Scientist: How does an antibody grip a site where aromatic and aliphatic side chains sit among charged residues and loop backbone? It has to cover the oily surface without stranding polar groups away from water. The target is a DUF5659 domain-containing protein from Leifsonia sp. 71-9, possibly just one domain of it, and the binder is an antibody Fv.

The target sequence is: MTRQEALDIMQNEDLEQFAFFGLPYHPNRVLIYKRGAQWIVENTDERAAPGATRTFVSEEGALDLFVERLRLSAVE

The starting Fv is: VH: EVKLVESEGGLVQPGSSMKFSCTASGFTFSDSYMAWVRQVPGKGLEWVANIADVLGYADYLDSLKSRFIISRDNAKNILYLQMSSLKSEDTATYYCARLEINYTFLYWGQGTTLTVSS VL: DIVMTQSQKFMSTSVGDRVSVTCKASQNVNNFLAWYQQKPGQSPKALIYSASTRYSGVPDRFTGSGSGTDFTLTINNVQSEDLAYFCQQFSNQRATFGGGTKLEIK

This is the structural model for those sequences.
């Protein structure tokens, strides 16, 4: 999905509370950030330990997974 | 060399609008997490807003969210702060800063002063 | 928001002394704590990140310690140019700063 689509979904579905953008190591969030040319999507626990890390070459692919994981966090 | 340069400050009346810019060089600006931090004379530092490289996602100090807009132009390497409905409480030195991977502001501009006075 | 408290606003000291600047967080911030120095008319300079790690080029007379809610910046061999020190945390997508501690050098 595009940036604007992801932003609209997050706002409309109140998903921002589960997200963290642009930097690693934030606790208890679904993270999306860049490392060189690669996009990283991962989940963190209460100690900021990363898990379920996936890497993408495209922003669109990373955003698809990022929004999917945010929606999962909202369902519990 | 990493360099951040804020635009010229000003004296404005309450209710006015103002826009600051910060020109960045010496790093890949489009990959940066940028922020505005202000300092009231004789007081501590206050975080104003930040903007991620990812999605251009922005967040704000709650009391400023309705009046301030952070934005970026990655083609020109410029960070912006648009301020509206200015109050005397907004009188401060405003710093452009880069947030590092370790959650610290390592690089700061020289600061630019906004004075809001009748 | 997490409140950062520096209980000592001013500290009197002399060149060559050892001083400790304290910072208390209202909630656990783990080790996501930074220390800054600020001289009059200058922007802040980062000294310490992750509670205890010095930035490159920062003298080893600056030592950060603590975790959770209670943090200390220890300054050995205080010099005439040491002026103001601030702590900062970043969590919940927001930064907050301590009110600062100014050294008054005799």
């Amino acid at each position: 999905m595009t940036r604007q689509e992801a932003l609209d979904i997050m706002q409309n579905e109140d998903l921002e509370q589960f997200a963290f953008f642009g930097l690693p190591y934030h606790p208890n969030r679904v993270l999306i950030y860049k490392r060189g040319a690669q996009w990283i999507v991962e989940n963190t626990d209460e100690r900021a330990a990363p898990g379920a890390t996936r890497t993408f070459v495209s922003e669109e692919g990373a955003l698809d997974l990022f929004v999917e994981r945010l929606r999962l966090s909202a369902v519990e | 060399e990493v360099k951040l340069v804020e635009s010229e400050g000003g004296l404005v009346q309450p209710g006015s609008s103002m826009k600051f810019s910060c020109t960045a060089s010496g790093f890949t600006f489009s990959d940066s997490y940028m922020a505005w931090v202000r300092q009231v004379p004789g007081k501590g530092l206050e975080w104003v807003a930040n903007i991620a490289d990812v999605l251009g996602y922005a967040d704000y100090l709650d009391s400023l969210k309705s009046r301030f807009i952070i934005s970026r132009d990655n083609a020109k390497n410029i960070l912006y702060l648009q301020m509206s409905s200015l109050k005397s409480e907004d009188t401060a030195t405003y710093y452009c800063a880069r947030l590092e991977i370790n959650y610290t502001f390592l690089y700061w501009g020289q600061g630019t002063t906004l004075t809001v006075s009748s | 928001d997490i409140v950062m408290t520096q209980s000592q606003k001013f500290m009197s000291t002399s060149v060559g002394d050892r001083v400790s600047v304290t910072c208390k967080a209202s909630q656990n911030v783990n080790n996501f704590l930074a220390w800054y120095q600020q001289k009059p008319g200058q922007s802040p300079k980062a000294l310490i990140y992750s509670a205890s790690t010095r930035y490159s080029g920062v003298p080893d007379r600056f030592t950060g310690s603590g975790s959770g809610t209670d943090f200390t910046l220890t300054i050995n061999n205080v010099q005439s140019e040491d002026l103001a020190y601030f702590c900062q945390q970043f969590s919940n997508q927001r930064a907050t700063f301590g009110g600062g501690t100014k050294l008054e050098i005799k």

Colleague: All structures and binding changes here come from computational modelling, and none is measured. Residues are numbered sequentially along each chain, without an antibody numbering scheme. Each variant is compared with the template, meaning the best design so far.

In the starting model, heavy-chain CDR-H2 lies against target Phe21 and nearby helix and strand residues. CDR-H3 meets the target loop from Leu23 to His26, and the light chain touches target Phe20, His26 and Ala48.

Scientist: What does heavy-chain Leu55Lys do?

Colleague: Predicted binding is greatly reduced. Leu55, in CDR-H2, rests against target Arg3, Leu7, Phe21 and Leu63, a mostly hydrophobic patch. The lysine variant has no reliable pose, so its contacts are unknown. A positive charge is probably costly among those oily side chains, especially with an arginine nearby.

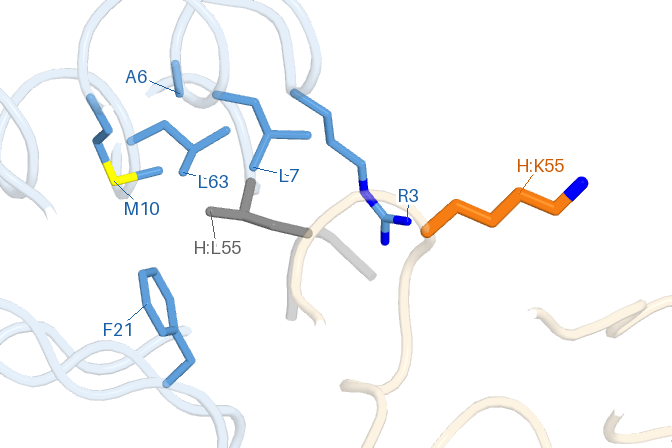
Heavy-chain Leu55Lys is laid onto the template's pose near target Arg3, Leu7, Phe21 and Leu63, with the old side chain gray, the new one orange and target residues blue. Here and below, any dashes link polar atoms that lie close in one sampled model; the text counts only contacts that most of the models share.

Scientist: And heavy-chain Leu55Trp?

Colleague: It scores far below the template, again without a trustworthy pose. Tryptophan is hydrophobic, but its rigid double ring is much larger than leucine. Together, these substitutions suggest that the patch needs a side chain both nonpolar and modest in size. Leu55 stays.

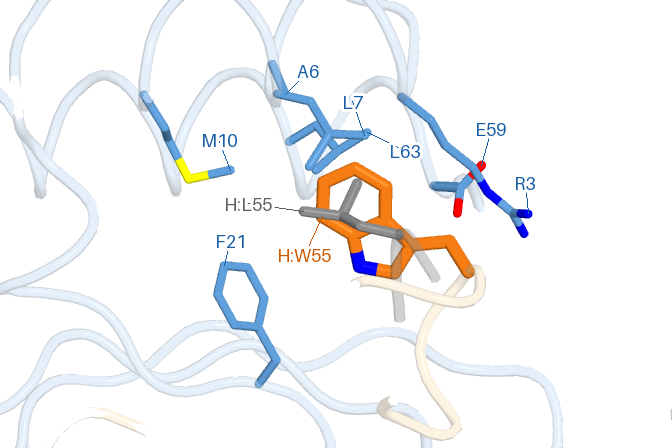
Heavy-chain Leu55Trp is shown with target Arg3, Leu7, Met10, Phe21, Glu59 and Leu63.

Scientist: What about heavy-chain Glu100Asp, in CDR-H3?

Colleague: Predicted binding is reduced. Glu100 only grazes target Leu23, and the model cannot place the aspartate variant with confidence. The charge is the same and the side chain is just one carbon shorter, so target contacts offer little explanation. Glutamate may help support the loop's shape.

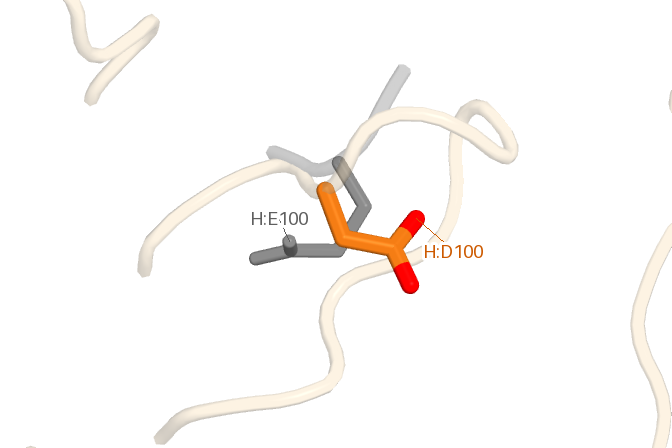
Heavy-chain Glu100Asp is laid onto the template's pose, with no target residue close enough to draw.

Scientist: How does heavy-chain Tyr103Trp fare?

Colleague: It falls far below the template. Tyr103, in CDR-H3, nestles against target Phe20, Leu23 and Tyr25 and hydrogen-bonds to the backbone of target Pro24 and His26. No dependable pose emerges with tryptophan. It keeps the aromatic character but changes the ring's shape and removes the hydroxyl, probably spoiling that combination of packing and hydrogen bonding.

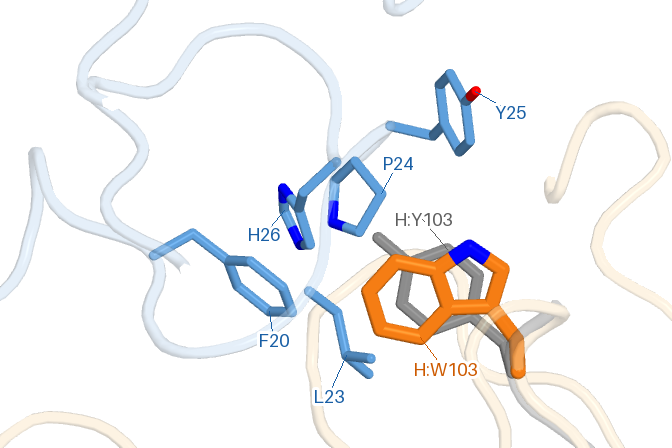
Heavy-chain Tyr103Trp is laid onto the template's pose beside target Phe20, Leu23, Pro24, Tyr25 and His26.

Scientist: What happens with heavy-chain Gly56Asp?

Colleague: Predicted binding is improved, and this variant becomes the template. Gly56, in CDR-H2, only brushes target Arg3, and the aspartate makes no lasting target contact, so the contacts leave the gain unexplained. A loose attraction to that arginine or a less flexible loop is conceivable, but no stable salt bridge appears.

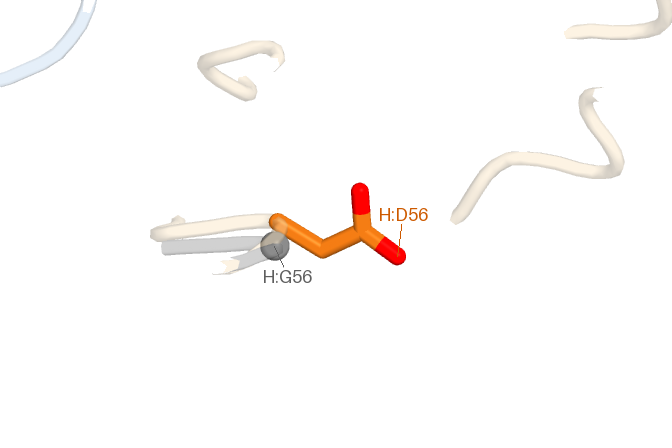
Heavy-chain Gly56Asp is shown with no target residue near enough to draw.

Scientist: With Asp56 in place, what does heavy-chain Ala52Leu do?

Colleague: This variant scores far below the template. Ala52, in CDR-H2, sets its methyl group against target Phe21, whereas the leucine version yields no convincing pose. The likely reason is crowding: where a methyl already reaches the ring, a longer, branched side chain may push the surfaces apart.

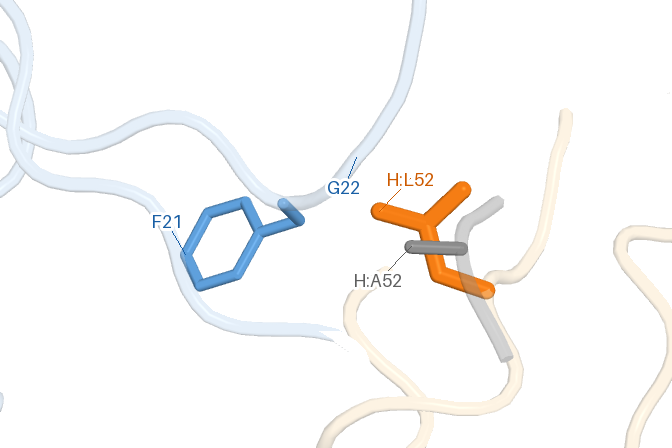
Heavy-chain Ala52Leu is shown next to target Phe21 and Gly22.

Scientist: And heavy-chain Tyr103Asp?

Colleague: Predicted binding is reduced. In the current template, the tyrosine lies against target Phe20, Leu23, Tyr25 and His26 and keeps its hydrogen bonds to the loop backbone. Aspartate instead touches target Pro24 and hydrogen-bonds to target His26, while light-chain Phe32 gains contact with that histidine. These contacts apparently cannot make up for the surface the ring covers.

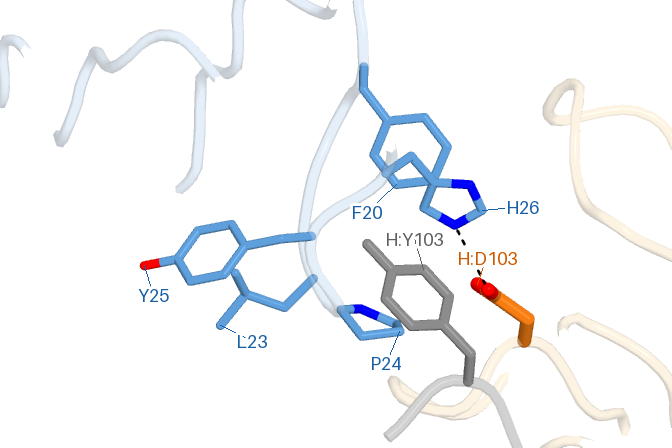
Heavy-chain Tyr103Asp is shown with target Phe20, Leu23, Pro24, Tyr25 and His26.

Scientist: What is the effect of heavy-chain Tyr33Arg, in CDR-H1?

Colleague: A large reduction in predicted binding. Tyr33 leans on target Leu23, and arginine trades that for a hydrogen bond to the same residue's backbone. Heavy-chain Tyr103 gains contact with target Pro24, but heavy-chain Ala52, Val54 and Leu99 lose their packing against target Phe21, Gly22 and Leu23, respectively. The long, charged side chain seems to unsettle the surrounding nonpolar fit, a poor exchange for a hydrogen bond.

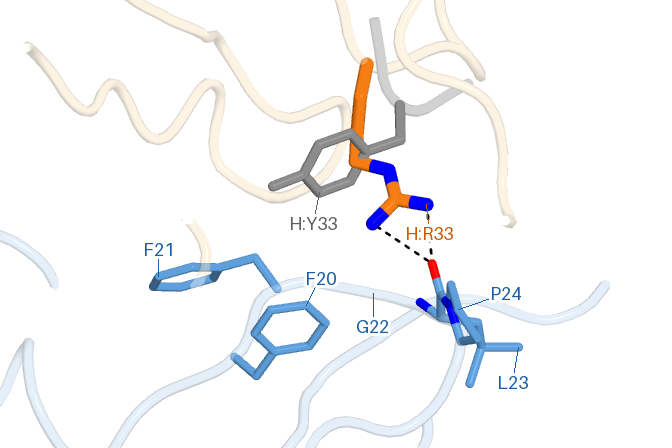
Heavy-chain Tyr33Arg is shown beside target Phe20, Phe21, Gly22, Leu23 and Pro24.

Scientist: How about heavy-chain Tyr103Ser?

Colleague: It scores far below the template. Serine touches only target Pro24, giving up the tyrosine's broad packing and hydrogen bonds. Heavy-chain Tyr33 also loses target Leu23, and heavy-chain Ala52 and Val54 lose target Phe21 and Gly22. A hydroxyl on so short a side chain probably cannot reach the same partners. Considering tryptophan and aspartate too, this spot appears to need tyrosine's particular ring and polar tip. Aspartate's bond to target His26 may be why it suffers less.

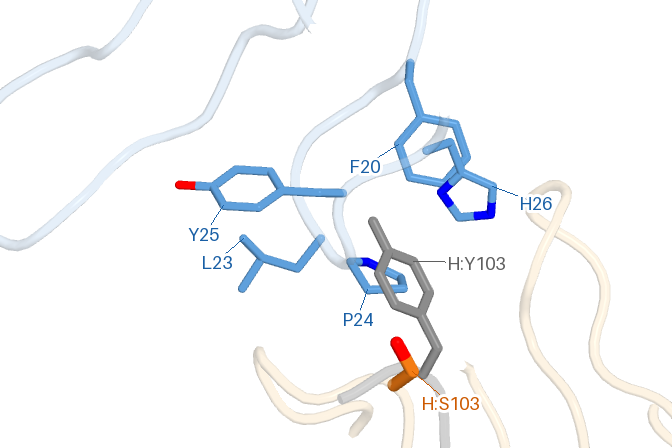
Heavy-chain Tyr103Ser is shown among target Phe20, Leu23, Pro24, Tyr25 and His26.

Scientist: What does heavy-chain Ile101Leu give?

Colleague: Predicted binding is essentially unchanged. Ile101, in CDR-H3, sits against target Pro24, while leucine only skims target Leu23, Pro24 and Tyr25. Light-chain Phe32 picks up target Tyr25, but heavy-chain Tyr103 loses packing with target Tyr25 and His26, and heavy-chain Val54 with target Phe21. The two isomers seem comparably acceptable despite the rearrangement, and the template keeps isoleucine.

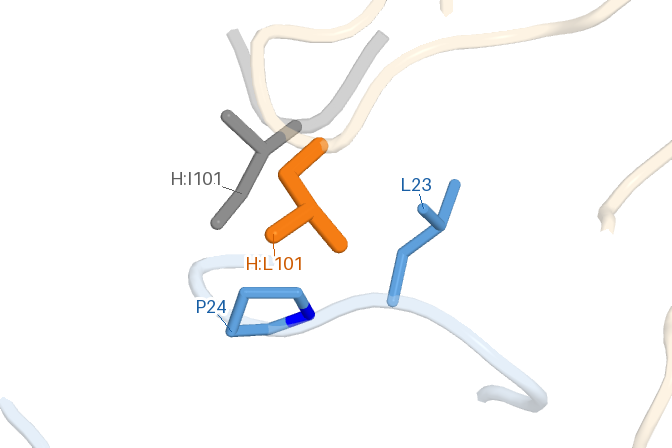
Heavy-chain Ile101Leu is shown near target Leu23 and Pro24.

Scientist: And heavy-chain Tyr57Asp?

Colleague: That variant lands far below the template. Tyr57, in CDR-H2, lies against target Glu16 and Phe21 and hydrogen-bonds to the glutamate. The aspartate variant's pose is too uncertain to read. It presumably loses the ring's packing and replaces a hydrogen-bond donor with a negative charge near another negative charge.

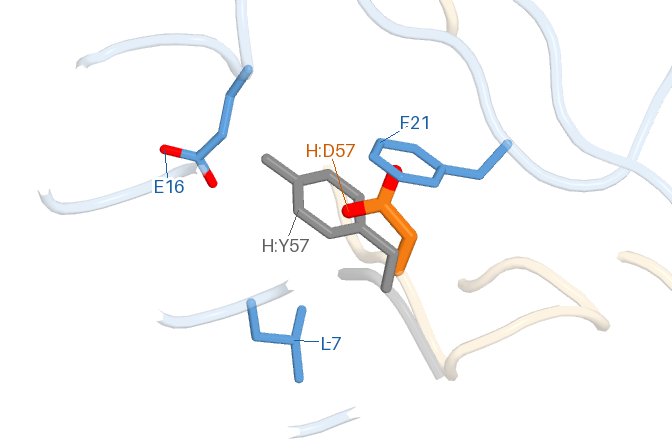
Heavy-chain Tyr57Asp is laid onto the template's pose near target Leu7, Glu16 and Phe21.

Scientist: What about heavy-chain Glu100Val?

Colleague: Predicted binding is reduced. Valine, like glutamate, makes only glancing contact with target Leu23, so the interface shows no clear cause. Since aspartate also scores below glutamate, charge alone is not the answer. Both replacements are shorter, which would fit a role for glutamate's reach within the antibody, though that is conjecture.

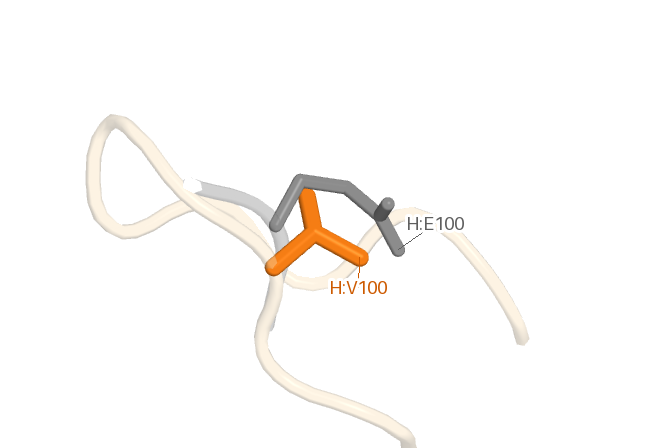
Heavy-chain Glu100Val is shown with no target residue within drawing range.

Scientist: How does heavy-chain Asp53Asn compare?

Colleague: It scores above the template and replaces it, carrying Asp56 along. Asp53, in CDR-H2, is only marginally in touch with target Gly22 and Lys34. Asparagine settles against target Gly22, although heavy-chain Val54 loses contact with target Phe21. A neutral amide is easier to shield from water than a carboxylate, which may let it approach the target loop more closely. The aspartate has no steady salt bridge with the lysine to give up.

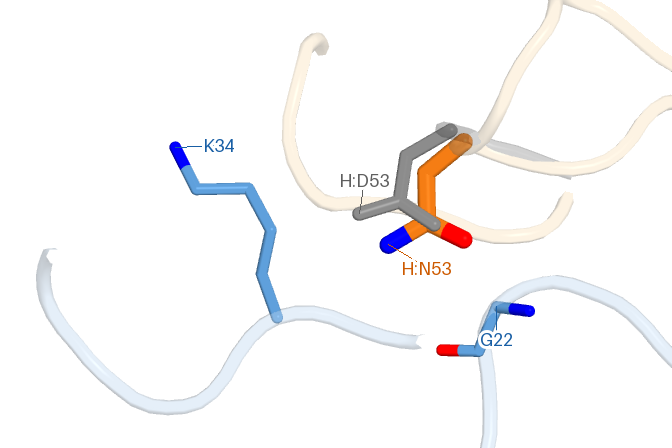
Heavy-chain Asp53Asn is shown with target Gly22 and Lys34.

Scientist: What does light-chain Gln93Asn do?

Colleague: It scores about level with the template. Gln93, in CDR-L3, rests on target Phe20 and uses its own backbone to hydrogen-bond to target His26. The shorter asparagine keeps the Phe20 contact and loses the bond. That bond seems to matter little here, and Gln93 is retained.

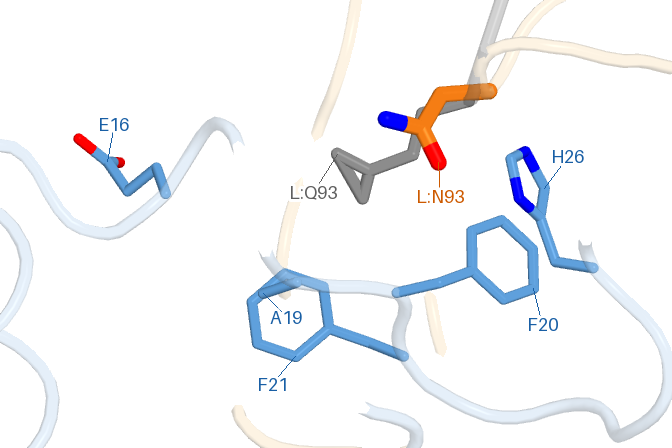
Light-chain Gln93Asn is shown with target Glu16, Ala19, Phe20, Phe21 and His26.

Scientist: And light-chain Asn92Ala?

Colleague: Predicted binding stays about the same. Asn92 hydrogen-bonds to target Arg29, whereas alanine bonds through its backbone to target His26. Light-chain Gln93 swaps its His26 bond for one to the backbone of target Phe21, and light-chain Asn30 and Phe32 lose target Glu46 and Ala48. Meanwhile, heavy-chain Asp31 gains a salt bridge with target Lys34, and heavy-chain Val54 meets target Tyr33. Gains and losses appear to balance, and the template keeps Asn92.

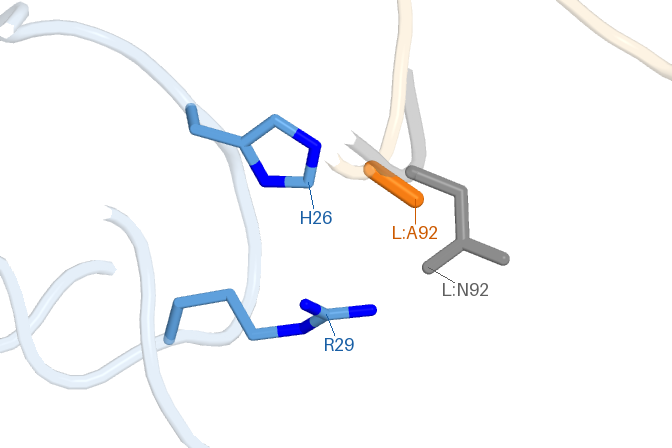
Light-chain Asn92Ala is shown beside target His26 and Arg29.

Scientist: What comes of light-chain Ser91Thr?

Colleague: Predicted binding is improved, making this the new template. Ser91, in CDR-L3, hardly reaches target His26 and Pro27. Threonine packs against the proline and hydrogen-bonds to the histidine through its own backbone. Light-chain Gln93 also gains contact with target Gln17 and hydrogen bonds to the backbone of target Glu16 and Gln17. The added methyl plausibly fills a small gap by the proline ring and steadies CDR-L3.

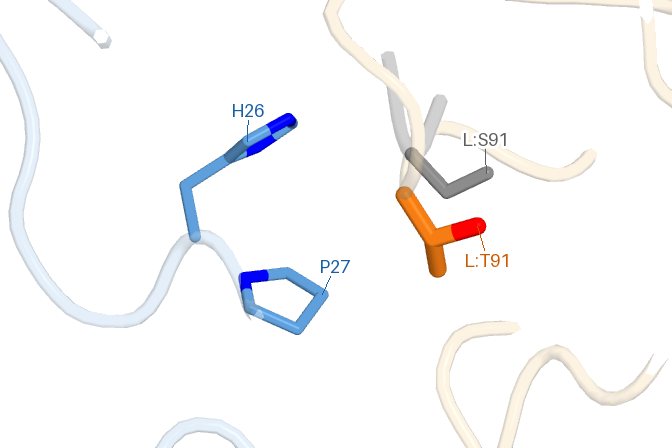
Light-chain Ser91Thr is shown next to target His26 and Pro27.

Scientist: Which design is best overall?

Colleague: The one combining heavy-chain Asp53Asn + Gly56Asp with light-chain Ser91Thr. It scores far above the starting design, and its interface is predicted with confidence, though actual binding remains unknown.

Its sequence is: VH: EVKLVESEGGLVQPGSSMKFSCTASGFTFSDSYMAWVRQVPGKGLEWVANIANVLDYADYLDSLKSRFIISRDNAKNILYLQMSSLKSEDTATYYCARLEINYTFLYWGQGTTLTVSS VL: DIVMTQSQKFMSTSVGDRVSVTCKASQNVNNFLAWYQQKPGQSPKALIYSASTRYSGVPDRFTGSGSGTDFTLTINNVQSEDLAYFCQQFTNQRATFGGGTKLEIK

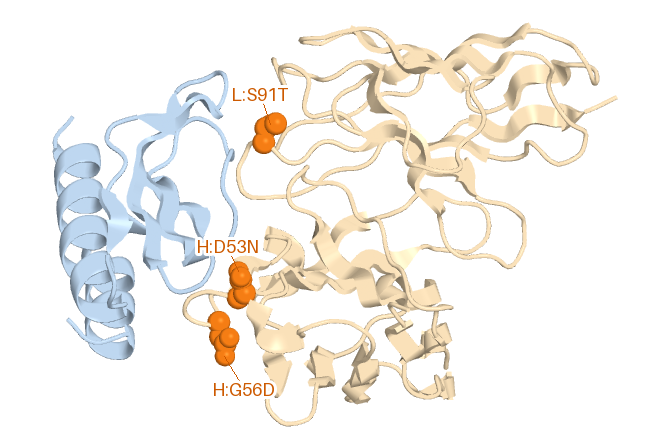
The whole final complex is shown with the target pale blue, the binder pale orange and the side chains that differ from the start as orange spheres.

Scientist: So what does this target want from a binder?

Colleague: The predictions favor a close, largely nonpolar fit over target Phe20 through Pro27 and the neighboring helix patch. On the heavy chain, that means tyrosines at 33, 57 and 103, against target Leu23, Glu16 and Phe21, and the Phe20 to His26 stretch, respectively. It also means a small alanine at 52 against target Phe21 and a medium-sized leucine at 55 against target Leu7, Phe21 and Leu63.

Around that core, they favor neutral Asn53, Asp56 and Glu100 on the heavy chain, the latter two for unclear reasons, and light-chain Thr91 beside target Pro27. Heavy-chain 101 and light-chain 92 and 93 tolerate the modest changes tried. The predictions argue against adding bulk at heavy-chain 52, 55 or 103, putting charge at heavy-chain 33, 55, 57 or 103, and giving up aromatic packing for a short polar side chain.